# Designing a minibinder for bacterial thioredoxin

Target, bacterial thioredoxin: MKTTDSLEHFNQLVAQSQGLLAYFSHERCNVCKTLKPKLSEEFQKQFPLMEQVYVDVEKIPDLAAQYSVFTVPVILIFFEGRETFRKARNVGVDELLNLVNRPYQLLFD

Starting binder: PSQAAIRALQMINLPKAMPQVDEILDDVKRKQGKVTEQSVKDFFAEQEANIKRMFRVLAKKDLGIKEPEEVVDEFIELVRKEVKKRYILN

The two are predicted to dock like this:
């Protein structure tokens, strides 16, 4: 999972990626540390054409604010530059994979 | 903080925060049957700093407040009151 260092870089990733997984967190989130590797590995296996980006909300609070991310972790899914799904801490990885599967297949066949 | 500032927090900033707060606490209710006072305490122990950090940015952007520390405690108290209203008191 790559890391973005600015709002401008993140907006470019959203605009340029046909599918993007954005993971909003910070280093002191213990739940985030457990969820991140499971999510990243399962997305890479099932949705290898999705780009993945990590956003540190403590380092880039303006980016988190633009996307209205108040809690951590939050997962945003974009397809063709549009935010399609938004899930907070309580999402199960399998539930998120099920949500993404149909739009991914339609887009990347 | 002025009454205009308080109303702006209620009309602008609180609605931006509550969907994510609700998603977390709705899951607690679903898995445990209810949200308790301890659940609320645990939620704020985990998330209060994150909510305050985001509010400080948005207070400048949304409300033009140069010193958001003047209203940050009011905002988090509005979130606490709304959580208790939705999950504890009724």
């Amino acid at each position: 999972m790559k890391t973005t260092d600015s709002l401008e870089h993140f907006n470019q990733l959203v605009a340029q990626s046909q599918g993007l997984l954005a993971y909003f967190s910070h280093e002191r989130c213990n739940v985030c540390k457990t969820l991140k590797p499971k999510l990243s590995e399962e997305f890479q296996k099932q949705f290898p054409l999705m780009e993945q980006v990590y956003v540190d909300v403590e380092k880039i609070p303006d980016l988190a604010a633009q996307y209205s991310v108040f809690t951590v972790p939050v997962i945003l899914i974009f397809f063709e530059g549009r935010e399609t799904f938004r899930k907070a801490r309580n999402v199960g990885v399998d539930e998120l994979l099920n949500l993404v599967n149909r739009p991914y297949q339609l887009l990347f066949d | 903080p002025s009454q205009a500032a308080i109303r702006a927090l209620q009309m602008i900033n609180l609605p931006k925060a509550m969907p994510q707060v609700d998603e977390i606490l709705d899951d607690v209710k679903r898995k445990q049957g209810k949200v308790t006072e301890q659940s609320v305490k645990d939620f704020f122990a985990e998330q209060e700093a994150n909510i305050k950090r985001m509010f400080r940015v948005l207070a400048k952007k949304d409300l033009g407040i140069k010193e958001p520390e003047e209203v940050v405690d009011e905002f988090i108290e509005l979130v606490r009151k709304e959580v208790k209203k939705r999950y504890i008191l009724n």

All structures and outcomes here come from computer predictions compared with one another, and none has been measured.

## Helix 2 opposite target H26, R28 and P61

Binder R53, in helix 2, forms a salt bridge with target E58 but also lies near the positive target R28. Can you tell me whether R53->A improves affinity?

Prediction: yes, by a large margin. A53 rests against target P61, and binder E46 gains a backbone hydrogen bond to target H26, though binder E23 loses its bond to target A88. Shedding a bulky charge near R28 probably outweighs the lost salt bridge. This mutant becomes the parent sequence.

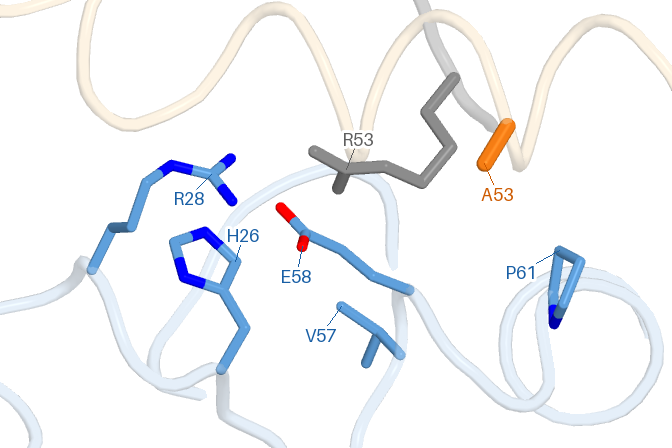
R53->A near target R28, E58 and P61, with the old side chain gray, the new one orange and target residues blue. The close-ups each come from a single predicted structure, whose polar contacts are dashed; only those that persist from model to model count as bonds in the text.

Besides that bond to H26, binder E46 touches target C29 and forms a salt bridge with target R89. Is there any binding benefit from E46->M?

Prediction: none, it is a major liability. M46 lies along target H26, R28 and C29, but its polar links are gone, as is the bond from binder N50 to H26. Nonpolar contact seems a poor substitute here.

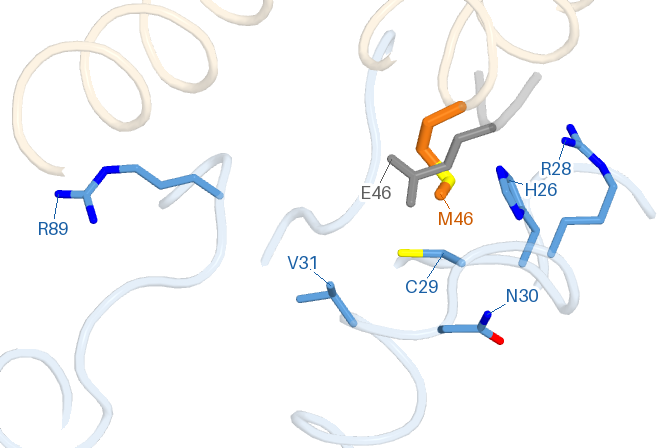
E46->M among target H26, R28, C29 and R89.

Binder A53 sits against target P61. Does A53->N make the binder less effective?

Prediction: yes, less effective. N53 only grazes P61, and binder N50 loses its hold on target H26. A small methyl group may suit the proline ring better than a polar amide does.

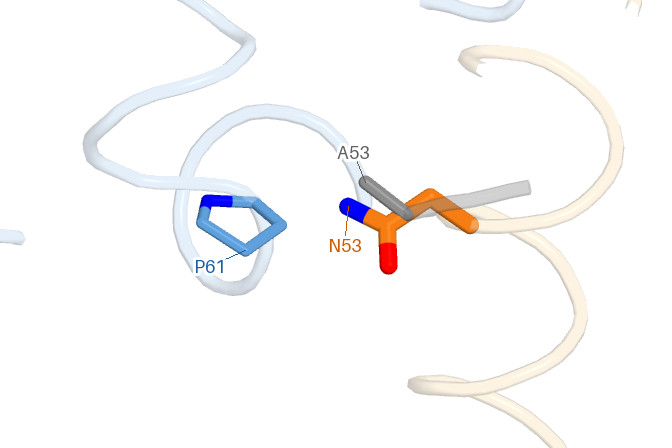
A53->N beside target P61.

## Both helices around target F70

Binder K31, in helix 1, makes no lasting contact with the target. Would K31->S help or hurt the interaction?

Prediction: hurt, and badly. S31 makes no lasting contact either, so the interface offers no explanation. Serine favors helices less than lysine does, which may matter to the binder's own fold.

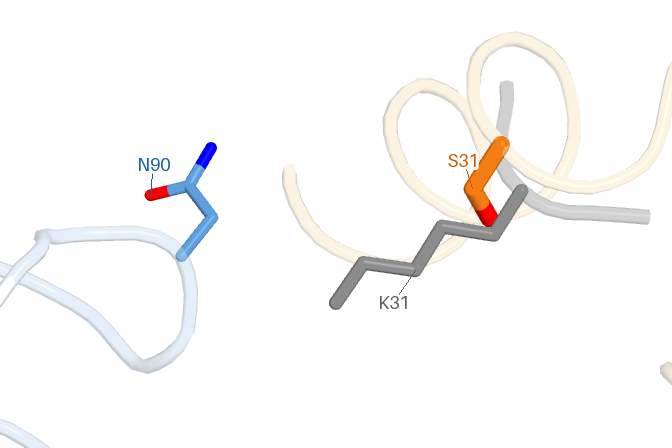
K31->S, shown with target N90.

Binder L58, in helix 2, leans on target F70. Would L58->Y hurt how the binder sticks?

Prediction: yes, it should hurt. Y58 keeps no consistent contact with the target. The larger, more rigid ring probably cannot fit where leucine meets F70.

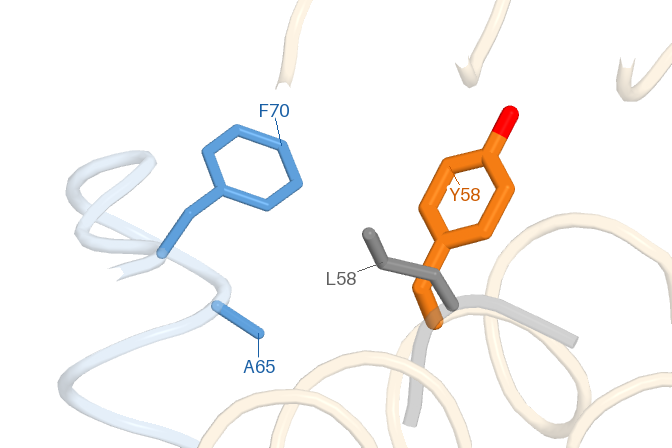
L58->Y near target A65 and F70.

Binder N50 hydrogen-bonds to target H26 and the backbone of target F70, while binder I51 brushes target F70 and T71. Is N50->I + I51->Y favorable or unfavorable for binding?

Prediction: strongly unfavorable. The mutant cannot be placed reliably on the target. Isoleucine lacks the hydrogen-bonding amide and tyrosine adds bulk, so either change could be responsible.

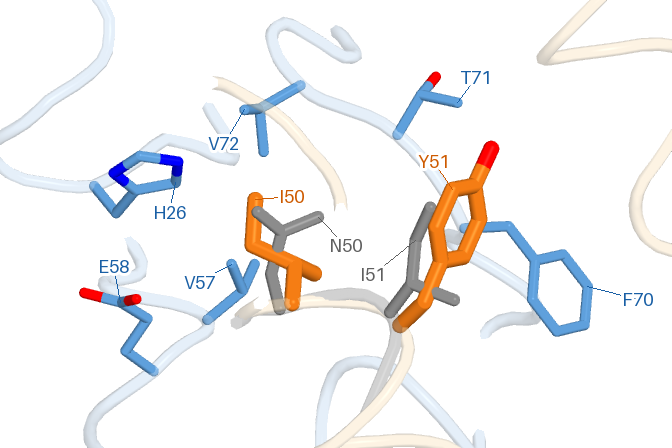
N50->I + I51->Y near target H26, F70, T71 and V72.

Binder V21, in helix 1, only skims target T71. Can you say whether V21->P improves affinity?

Prediction: no, affinity drops sharply, and no trustworthy binding arrangement emerges. Proline lacks the backbone NH that a helix uses, and it may distort the stretch carrying binder Q20, which bonds to the target backbone.

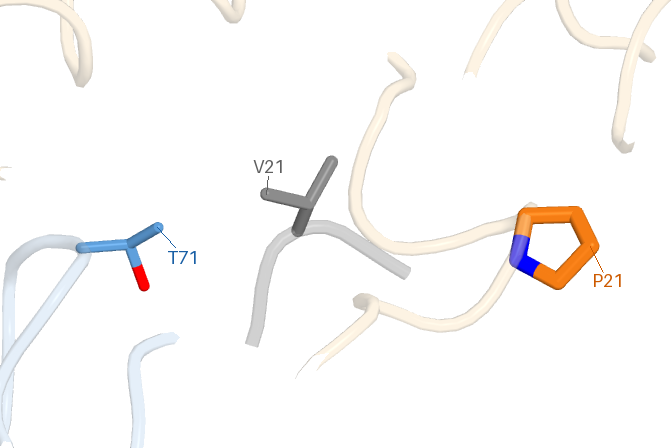
V21->P near target T71, with the mutant laid onto the parent's pose.

In helix 1, binder A17 nestles against target F70, and binder R30 just reaches target N90. Any binding benefit from A17->T + R30->F?

Prediction: none, the pair is a serious liability. How this mutant would dock is uncertain. A branched threonine may crowd F70, or phenylalanine may suit the polar edge poorly, but the two effects cannot be separated.

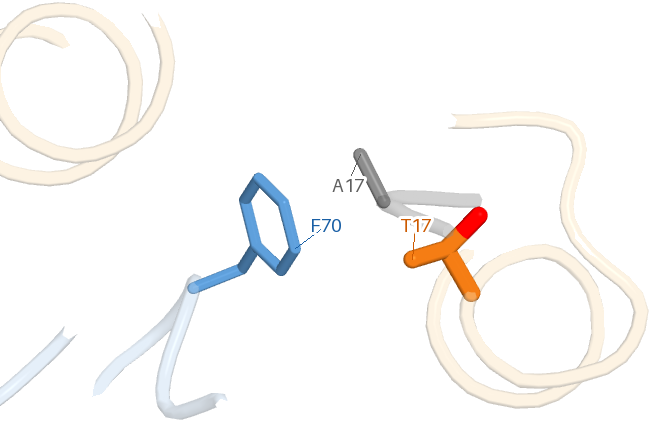
A17->T beside target F70, with the mutant laid onto the parent's pose.

Binder Q20 hydrogen-bonds to the backbone of target S68, F70 and T71. Binder M54 covers target A64, A65 and S68 through F70. Does Q20->M + M54->L make the binder less effective?

Prediction: yes, far less effective. M20 still touches target V69, F70 and T71 but cannot make the hydrogen bonds, and L54 no longer reaches target S68 or V69. Leaving backbone groups without partners is a plausible cost, though neither change is tested alone.

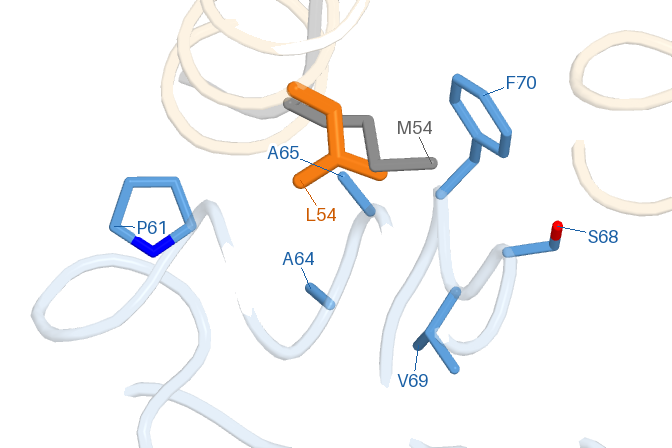
M54->L among target A64, A65, S68, V69 and F70.

## The rim and its charges

Binder A49, in helix 2, lies at the fringe of target R28 and E58. Would A49->D help or hurt?

Prediction: neither, really. D49 forms a salt bridge with R28 but also approaches the negative E58, so attraction and repulsion may cancel. The parent sequence keeps A49.

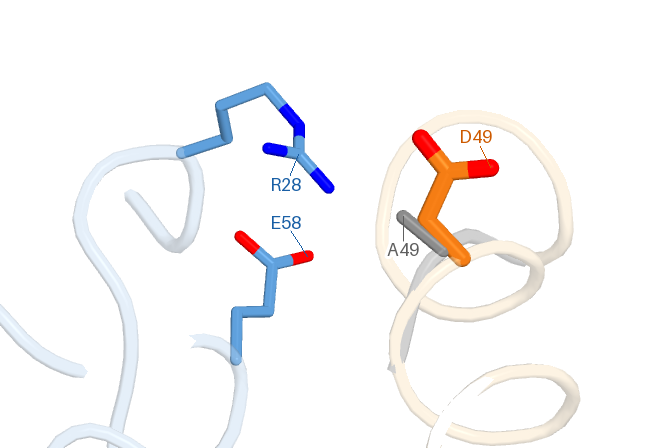
A49->D near target R28 and E58.

Binder A17 lies against the ring of target F70. Would A17->E hurt how the binder sticks?

Prediction: yes, a great deal. E17 hardly meets F70, and binder K16 loses its contact with that ring too. This spot appears to want something small and nonpolar, which would also fit the result for the mutant containing T17.

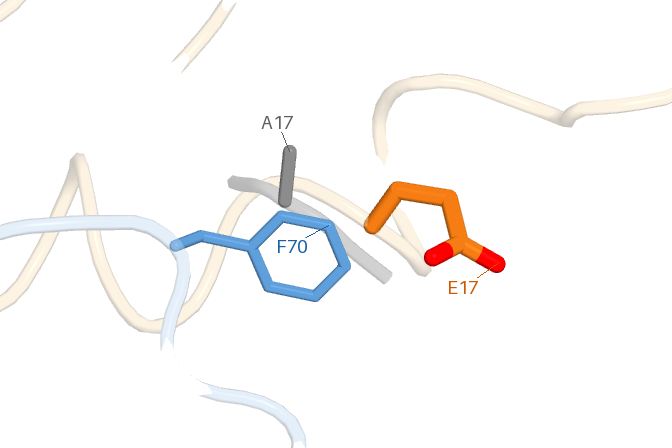
A17->E beside target F70.

Binder A53 still faces target P61. Is A53->E favorable or unfavorable for binding?

Prediction: strongly unfavorable. E53 keeps the P61 contact, so lost packing is not the explanation. Since arginine, asparagine and glutamate all trail alanine, the site probably dislikes larger polar side chains, whatever their charge.

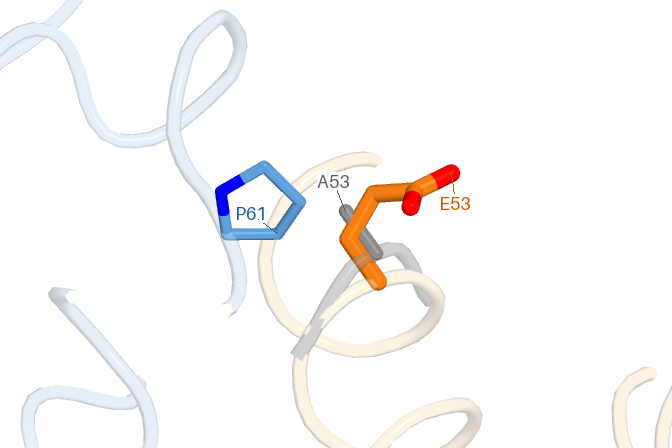
A53->E beside target P61.

Binder K31 remains out of regular reach of the target. Can you tell me whether K31->L improves affinity?

Prediction: no, affinity drops, though less than with serine. L31 also stays clear of the target, so contacts again explain nothing. Leucine is a good helix former, which suggests that lysine offers more than helix support, perhaps its charge.

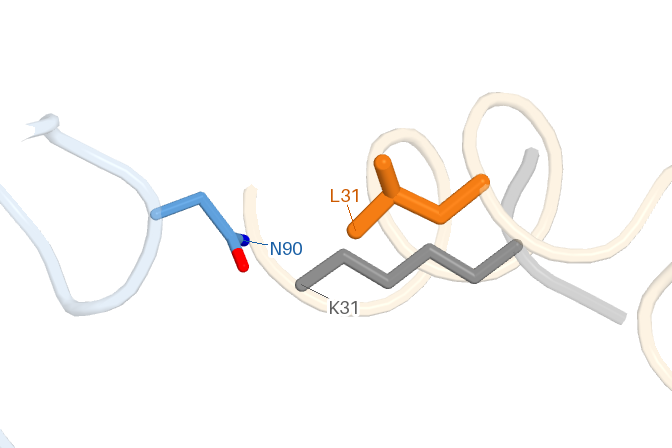
K31->L, shown with target N90.

Binder P15, in helix 1, has no regular target partner, and binder A49 grazes target R28 and E58. Any binding benefit from P15->K + A49->R?

Prediction: yes, a large benefit. K15 stays off the target, while R49 lies against R28 despite their like charges. Binder N13 replaces binder K16 at target F70, binder E23 regains its bond to the target A88 backbone, and binder E46 lets go of target H26 and C29. Removing proline may let helix 1 settle better, but neither change can be credited separately. Both enter the parent sequence.

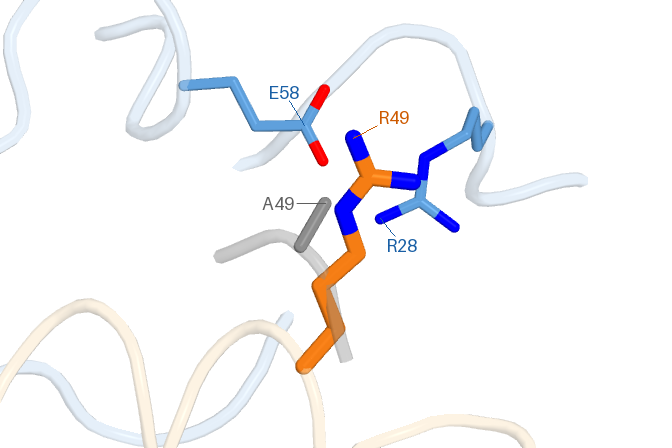
A49->R near target R28 and E58.

## Helix 2 along target A64 to V72

Binder Q47 touches target T71 and hydrogen-bonds to the backbone of target V72. Does Q47->L make the binder less effective?

Prediction: yes, much less effective. L47 retains the T71 contact but loses the hydrogen bond, so the amide is probably what makes glutamine valuable here.

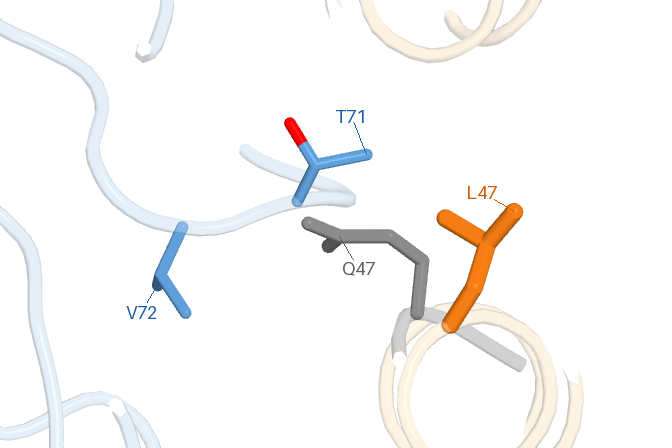
Q47->L beside target T71 and V72.

Binder M54 now spans target P61, A64, A65 and F70. Would M54->P help or hurt?

Prediction: help. P54 gives up P61 but keeps the rest. Binder I51 gains a backbone-to-backbone hydrogen bond with F70, while binder N50 trades its bond to F70 for one to target H26. Proline cannot donate a helical hydrogen bond, so it may free a nearby binder carbonyl to pair with the target. This change is kept.

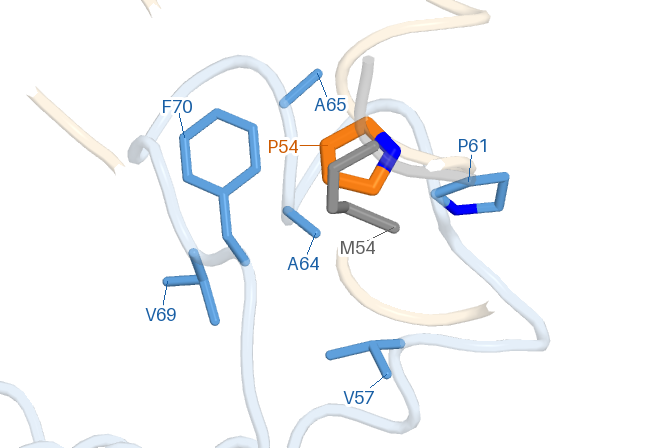
M54->P among target P61, A64, A65 and F70.

## The interface as a whole

The best design carries P15->K + A49->R + R53->A + M54->P. It is predicted to bind far better than the starting sequence, with a confidently modelled interface.

Final binder: PSQAAIRALQMINLKKAMPQVDEILDDVKRKQGKVTEQSVKDFFAEQERNIKAPFRVLAKKDLGIKEPEEVVDEFIELVRKEVKKRYILN

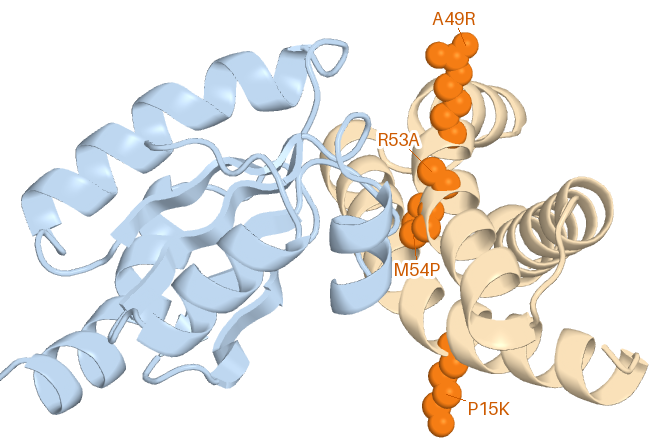
The final complex, with the target pale blue, the binder pale orange and side chains that differ from the start as orange spheres.

The predictions favor a binder that surrounds target F70 with nonpolar contact and supplies hydrogen bonds to the exposed backbone around it. Binder N13, A17, I51, P54 and F75 meet F70, and the amides of binder Q20 and Q47 pair with the backbone between target S68 and V72. Binder N50 bonds to target H26 and binder E23 to target A88, while binder V57 and L58 cover target A65.

On the binder, the predictions favor alanine at 17 and 53, glutamate over methionine at 46, leucine over tyrosine at 58, and lysine at 31 for reasons the contacts do not reveal. K15 and R49 are supported only as a pair. Proline depends on its setting, being favored at 54 and strongly disfavored at 21. The predictions argue against trading hydrogen-bonding side chains for greasy ones, against placing larger polar groups opposite target F70 or P61, and against counting on a salt bridge where target R28 and E58 present opposite charges close together.